User: What surface of PqqD, the pyrroloquinoline quinone biosynthesis peptide chaperone from Pseudomonadota, does this 70-residue minibinder cover?

Target: MKNTSVTLHSVPRLKPHMRLRLDKVRNVWSIQAPEKMFVLDAPSHAIASRCTGETTVERIVEELHSIFSGADRDTIAEDVISQLQDFVDKGVVEI

Starting binder: MQVYFRYKGKMMSLPKEIFKRMADAFAAANGISSDLSEEEAMIQFAAELRNPDEYGEEYAKLLEEALAEQ

Model: The binder's first strand pairs with the target strand running from Met37 to Val39. On one side, its second strand reaches target Phe38, Asp86 and Phe87; on the other, its second helix covers target Asp23, Arg26 and Val28. All structures and binding effects here are computed, not measured.

User: Which way does affinity move with Y4Q, A47T and R50E?

Model: Sharply downward, by prediction, so the starting design remains the baseline. Binder Tyr4 lies against target Lys36, Phe38 and Lys90, Ala47 grazes target Val28, and Arg50 hydrogen-bonds to the backbone of target Asn27. The mutant has no reliable placement. Losing the aromatic ring is a plausible cause, though the mutations are not separated.

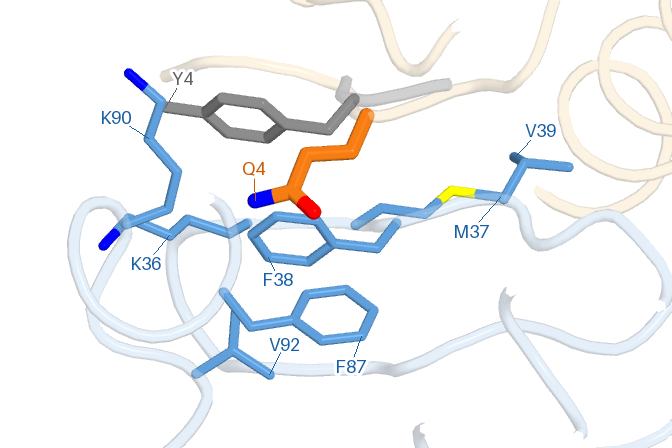
Y4Q overlaid on the earlier pose near target Lys36, Phe38 and Lys90, with the old side chain gray, the new orange and target residues blue. Dashes in these pictures mark polar contacts in a single prediction; the text goes by what most predictions agree on, which may be fewer bonds.

User: Could M12K with A46V weaken the interaction?

Model: Unlikely; they are predicted to strengthen it, and both enter the baseline. Binder position 12 stays off the target. Val46, in the second helix, meets target Val39 as alanine does, and its larger nonpolar side chain may fit more snugly. Binder Met42 also replaces Ile43 against target Met37. Neither mutation can take sole credit.

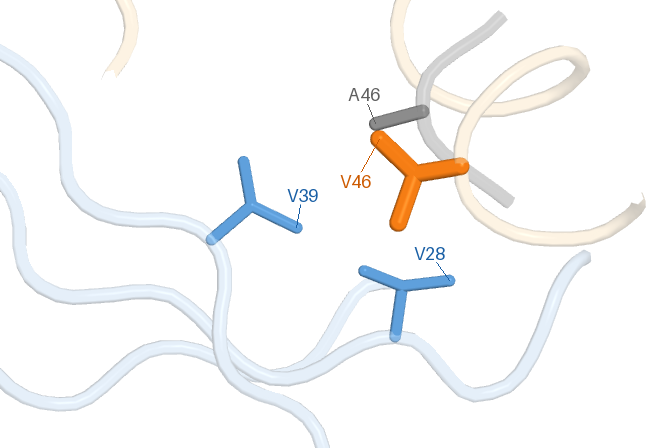
A46V beside target Val28 and Val39.

User: Y4N, R6K and R50P: good idea or bad for binding?

Model: Bad; predicted binding falls steeply, so the baseline stands. In it, binder Arg6 forms salt bridges with target Asp79 and Asp86, and Arg50 touches target Asp41. No dependable pose emerges for the mutant. Asparagine removes Tyr4's ring, lysine shortens the positive charge's reach, and proline may disrupt the helix.

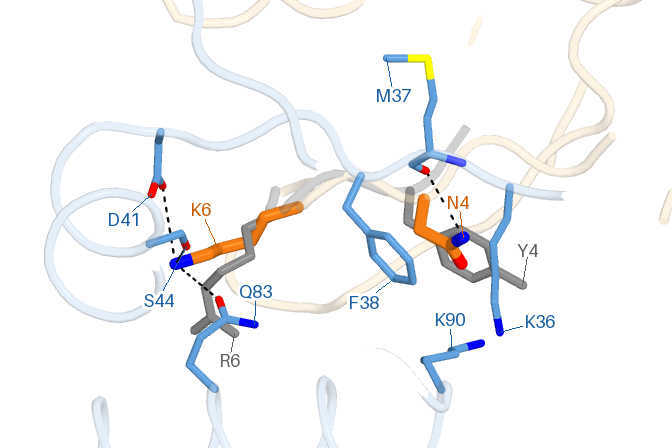
Y4N and R6K near target Phe38, Asp41, Gln83 and Lys90.

User: Where does affinity go with R6E and I43Y?

Model: Far down in the predictions, and both are discarded. Glutamate puts a negative charge where binder Arg6 pairs with target aspartates. Tyrosine may crowd the space where binder Ile43 nestles against target Asp23, Arg26 and Val28. With the mutant's placement uncertain, both explanations are inferences.

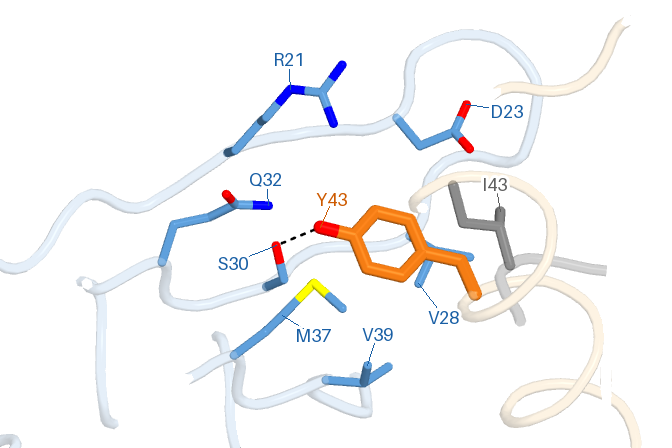
I43Y among target Asp23, Val28, Met37 and Val39.

User: Might V3I and A47L loosen the complex?

Model: Probably not; modelled binding improves, and this design becomes the baseline. Binder Ile3 rests against target Met37, which valine only brushes, and Leu47 reaches more fully onto target Arg26. Binder Glu40 also gains a salt bridge with Arg26. Extra nonpolar contact could explain the gain, from either position or both.

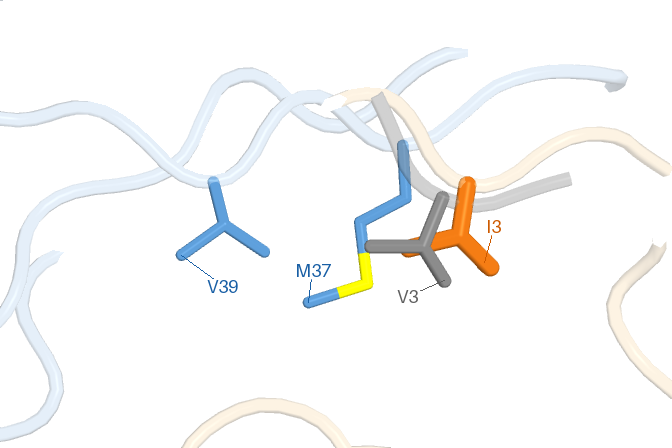
V3I next to target Met37 and Val39.

User: Is L47Q alone a good idea or a bad one?

Model: Neither, really. Predicted binding holds about steady, and Leu47 stays. Glutamine gives up leucine's contact with target Arg26, and binder Glu39 loses its salt bridge to target Arg21. These contacts appear dispensable, so Leu47 may have contributed little to the previous gain.

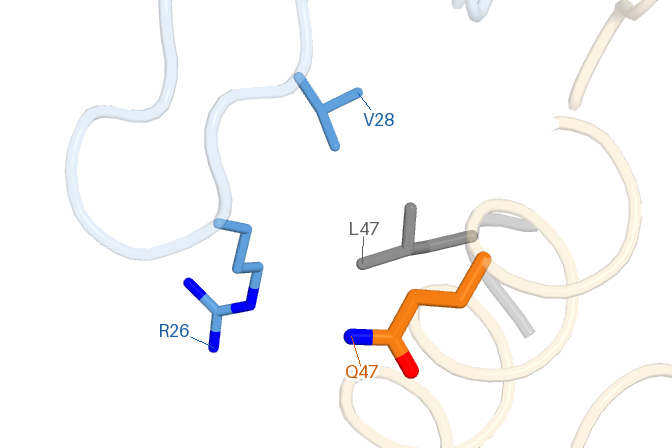
L47Q near target Arg26 and Val28.

User: In which direction do Q2L and I3V take affinity?

Model: Downward, as modelled, so neither is kept. Binder Gln2 makes backbone hydrogen bonds with target Glu35 and Met37, whereas leucine retains only the Met37 pairing. Binder Val3 merely skims Met37. The start of the strand may be held less firmly, but either mutation could be responsible.

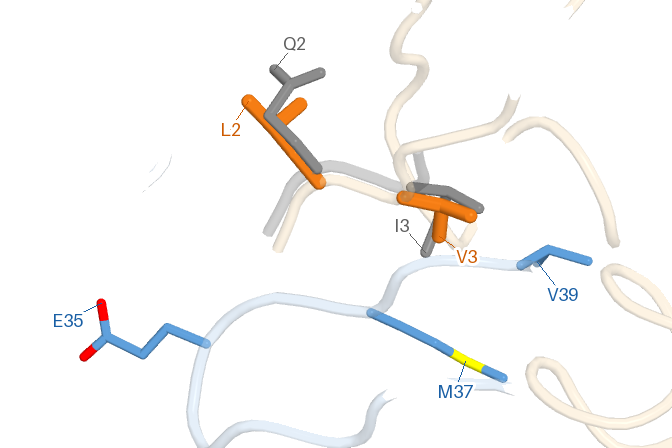
Q2L and I3V along target Glu35, Met37 and Val39.

User: Could E39D, Q44I and L47F weaken binding?

Model: Yes, weakening is predicted, and the baseline is unchanged. Binder Glu39 reaches target Arg21, Gln32 and Met37; the shorter aspartate holds none of them. Binder Ile44 and Phe47 only graze target Arg26, and Glu40 loses its salt bridge there. That broad retreat of the second helix may explain the decline.

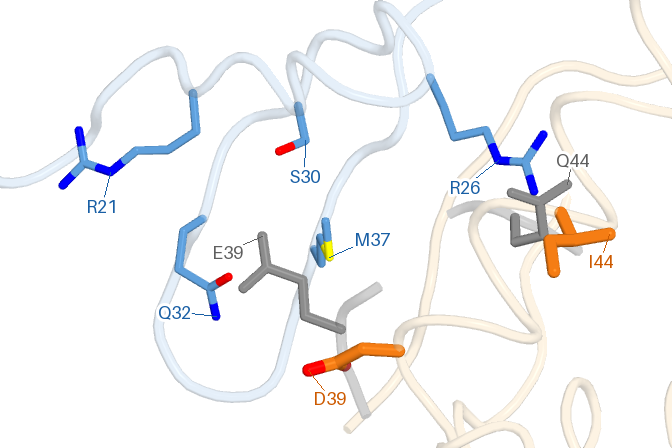
E39D and Q44I near target Arg21, Arg26, Gln32 and Met37.

User: What about Y4H with F5R, good or bad?

Model: Bad; computed binding drops heavily, and neither carries forward. Histidine offers a smaller, more polar ring than binder Tyr4 brings to target Phe38. Arginine puts a charge where binder Phe5 lightly meets the nonpolar target Val39. Either could unsettle the strand pairing, but the mutant's pose is too uncertain to tell.

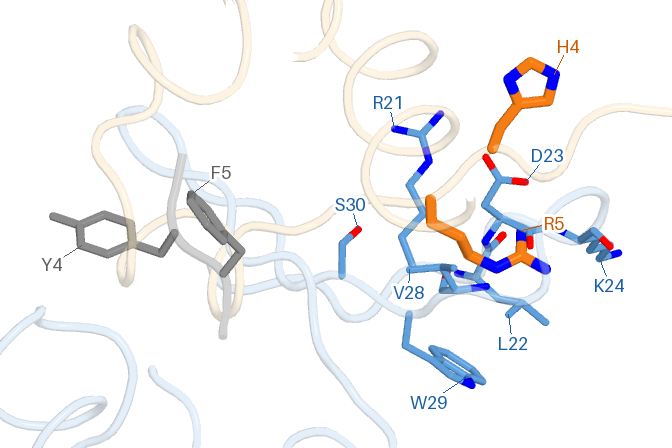
Y4H and F5R overlaid on the earlier pose, with target Arg21, Asp23, Val28 and Trp29.

User: Which way does I3L shift affinity?

Model: Down, according to the prediction, so Ile3 stays. Leucine still contacts target Met37, but binder Arg6 loses contact with target Asp41, and binder Glu40 loses its salt bridge to target Arg26. Isoleucine and valine branch next to the backbone, which suits strands, so leucine may support this strand less well.

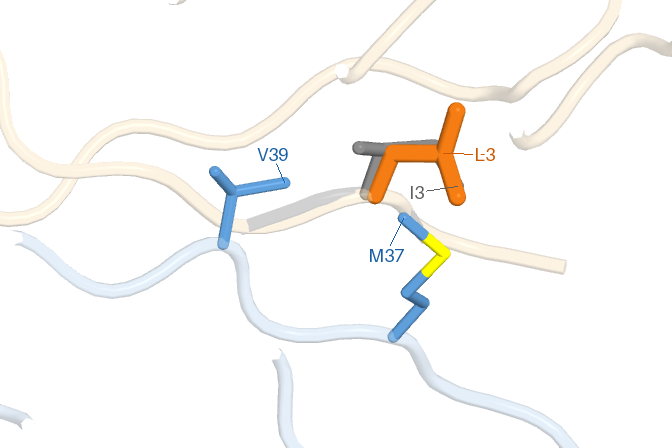
I3L beside target Met37 and Val39.

User: Could I18E cost any binding?

Model: Unlikely; it is expected to strengthen binding and joins the baseline. Position 18, in the binder's first helix, makes no lasting target contact with either side chain. Binder Met42 gains contact with target Met37, while binder Glu39 lets go of target Arg21 and Gln32. These shifts do not clearly explain the improvement.

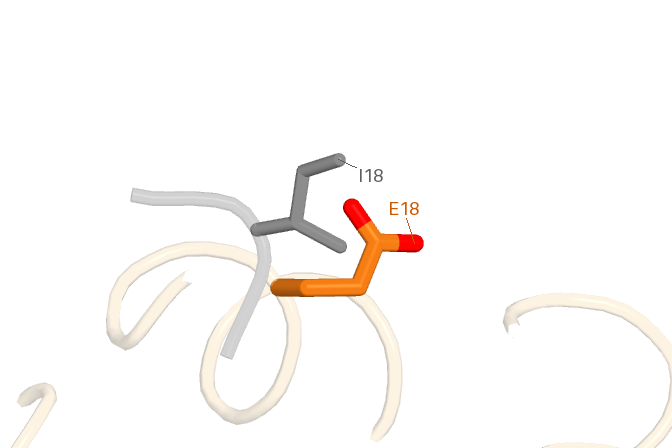
I18E, with no target residue close enough to show.

User: Are R6E and M11S a good move or a bad one?

Model: A bad one; predicted binding is far weaker, and both are dropped. Binder Arg6 pairs with target Asp79, while Met11, on the second strand, lies across target Phe38, Asp86, Phe87 and Lys90. The mutant cannot be placed reliably. Glutamate probably repels the nearby acids, and serine seems too small to cover the aromatic patch.

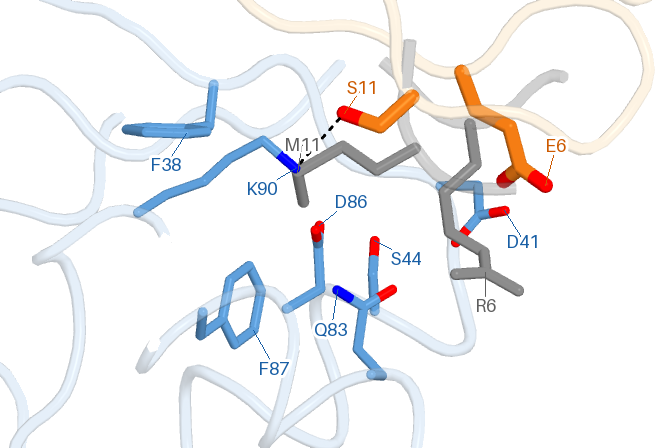
R6E and M11S near target Phe38, Asp41, Asp86 and Phe87.

User: How does affinity respond to M1S, Y4L and R50K?

Model: It plunges in the predictions, leaving the baseline in place. Binder Met1 touches target Glu35 and Lys36, Arg50 only skirts target Val28 and Leu40, and the mutant has no trustworthy pose. Leucine is nonpolar but lacks Tyr4's flat ring. Every Tyr4 replacement so far accompanies a large loss, although always alongside other mutations.

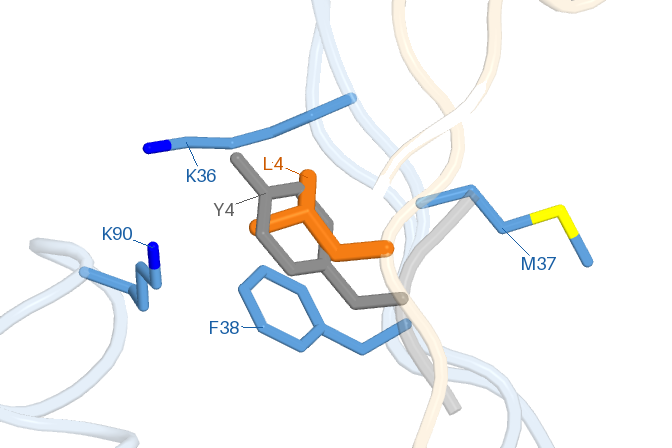
Y4L near target Lys36, Met37, Phe38 and Lys90.

User: Would I3V, E39A and E48A weaken the interaction?

Model: Probably not; stronger binding is predicted, and all three enter the baseline. Binder Ala39 meets target Met37, where glutamate has by now no lasting contact. Val3 only brushes Met37, and position 48 stays off the target. Binder Phe5 settles against target Val39, and Arg6 gains a backbone hydrogen bond to Val39 while leaving target Asp79. Longer strand pairing at this end may help. I3V also appears in a weaker design, so its own effect is unresolved.

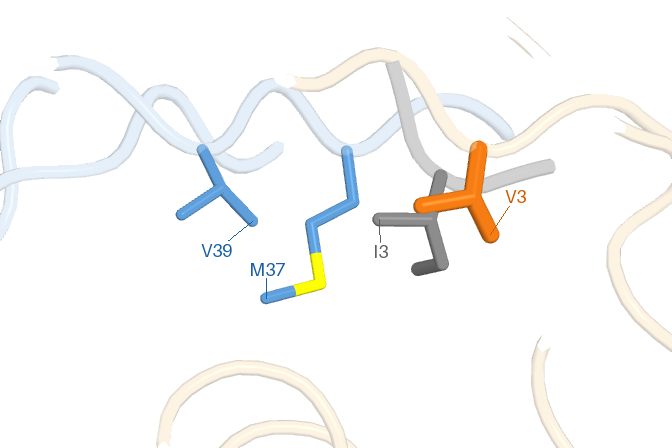
I3V beside target Met37 and Val39.

User: A41R plus L62E: good or bad for binding?

Model: Bad; modelled binding falls a long way, so neither is adopted. These positions, in the binder's second and third helices, have no lasting target contact before or after, so contacts do not explain the loss. Charges replacing nonpolar residues might disturb the binder's own fold.

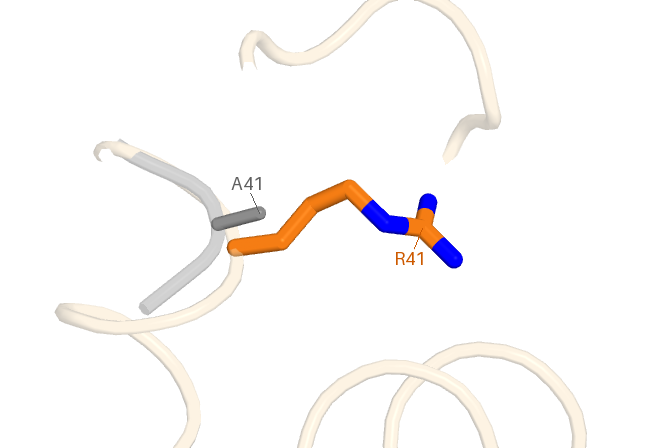
A41R, with no target residue within drawing distance.

User: Which direction does affinity take with Q2L, I32L and A60L?

Model: Steeply downward, by prediction, and the baseline holds. Binder Leu2 gains a backbone hydrogen bond to target Met37, and positions 32 and 60 remain off the target. However, binder Phe5 loses target Val39, and binder Gln44 loses target Arg26. Altered internal packing might shift the binder, but no single cause is established.

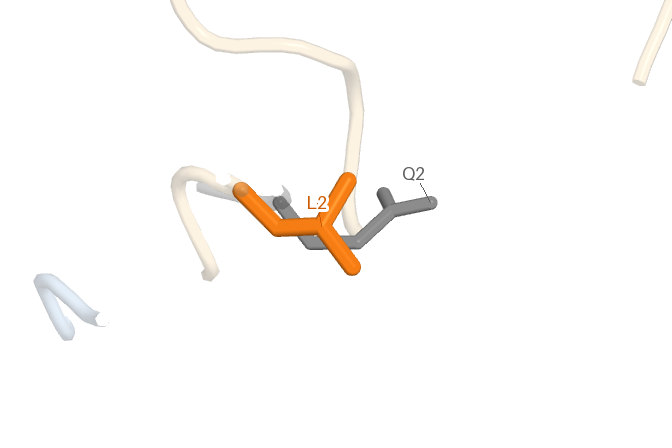
Q2L, shown without any target residues nearby.

User: Which design is best overall?

Model: The one carrying M12K, I18E, E39A, A46V, A47L and E48A, with position 3 back to valine. Its predicted binding is far better than the starting design's, and its interface is modelled with confidence.

Final binder: MQVYFRYKGKMKSLPKEEFKRMADAFAAANGISSDLSEAEAMIQFVLALRNPDEYGEEYAKLLEEALAEQ

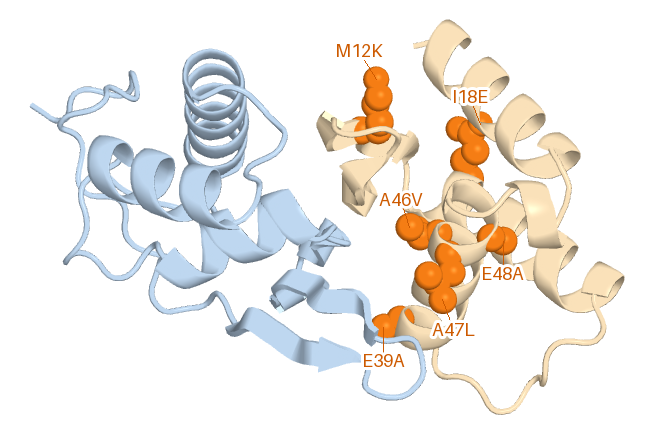
The final complex, with the target pale blue, the binder pale orange and side chains differing from the start as orange spheres.

User: So what does this target want from a binder?

Model: The predictions favor a strand whose backbone pairs with target Met37 and Val39. On it, they favor aromatic Tyr4 against target Phe38 and Lys90, nonpolar Phe5 against Val39, and positive Arg6 near target Asp41 and Gln83. The long, nonpolar binder Met11 adds cover over Phe38.

In the binder's second helix, they favor compact nonpolar side chains: Ala39 at target Met37, Val46 at target Val39, and Ile43 spanning those residues and target Val28. Acidic binder Glu40 pairs with target Arg26, flanked by Gln44 and Leu47, though position 47 tolerates glutamine.

The predictions argue against leucine at binder position 3. Less certainly, because these mutations come in combinations, they disfavor replacing Tyr4, making position 6 acidic, shrinking Met11, enlarging Ile43, or putting charges at binder positions 41 and 62.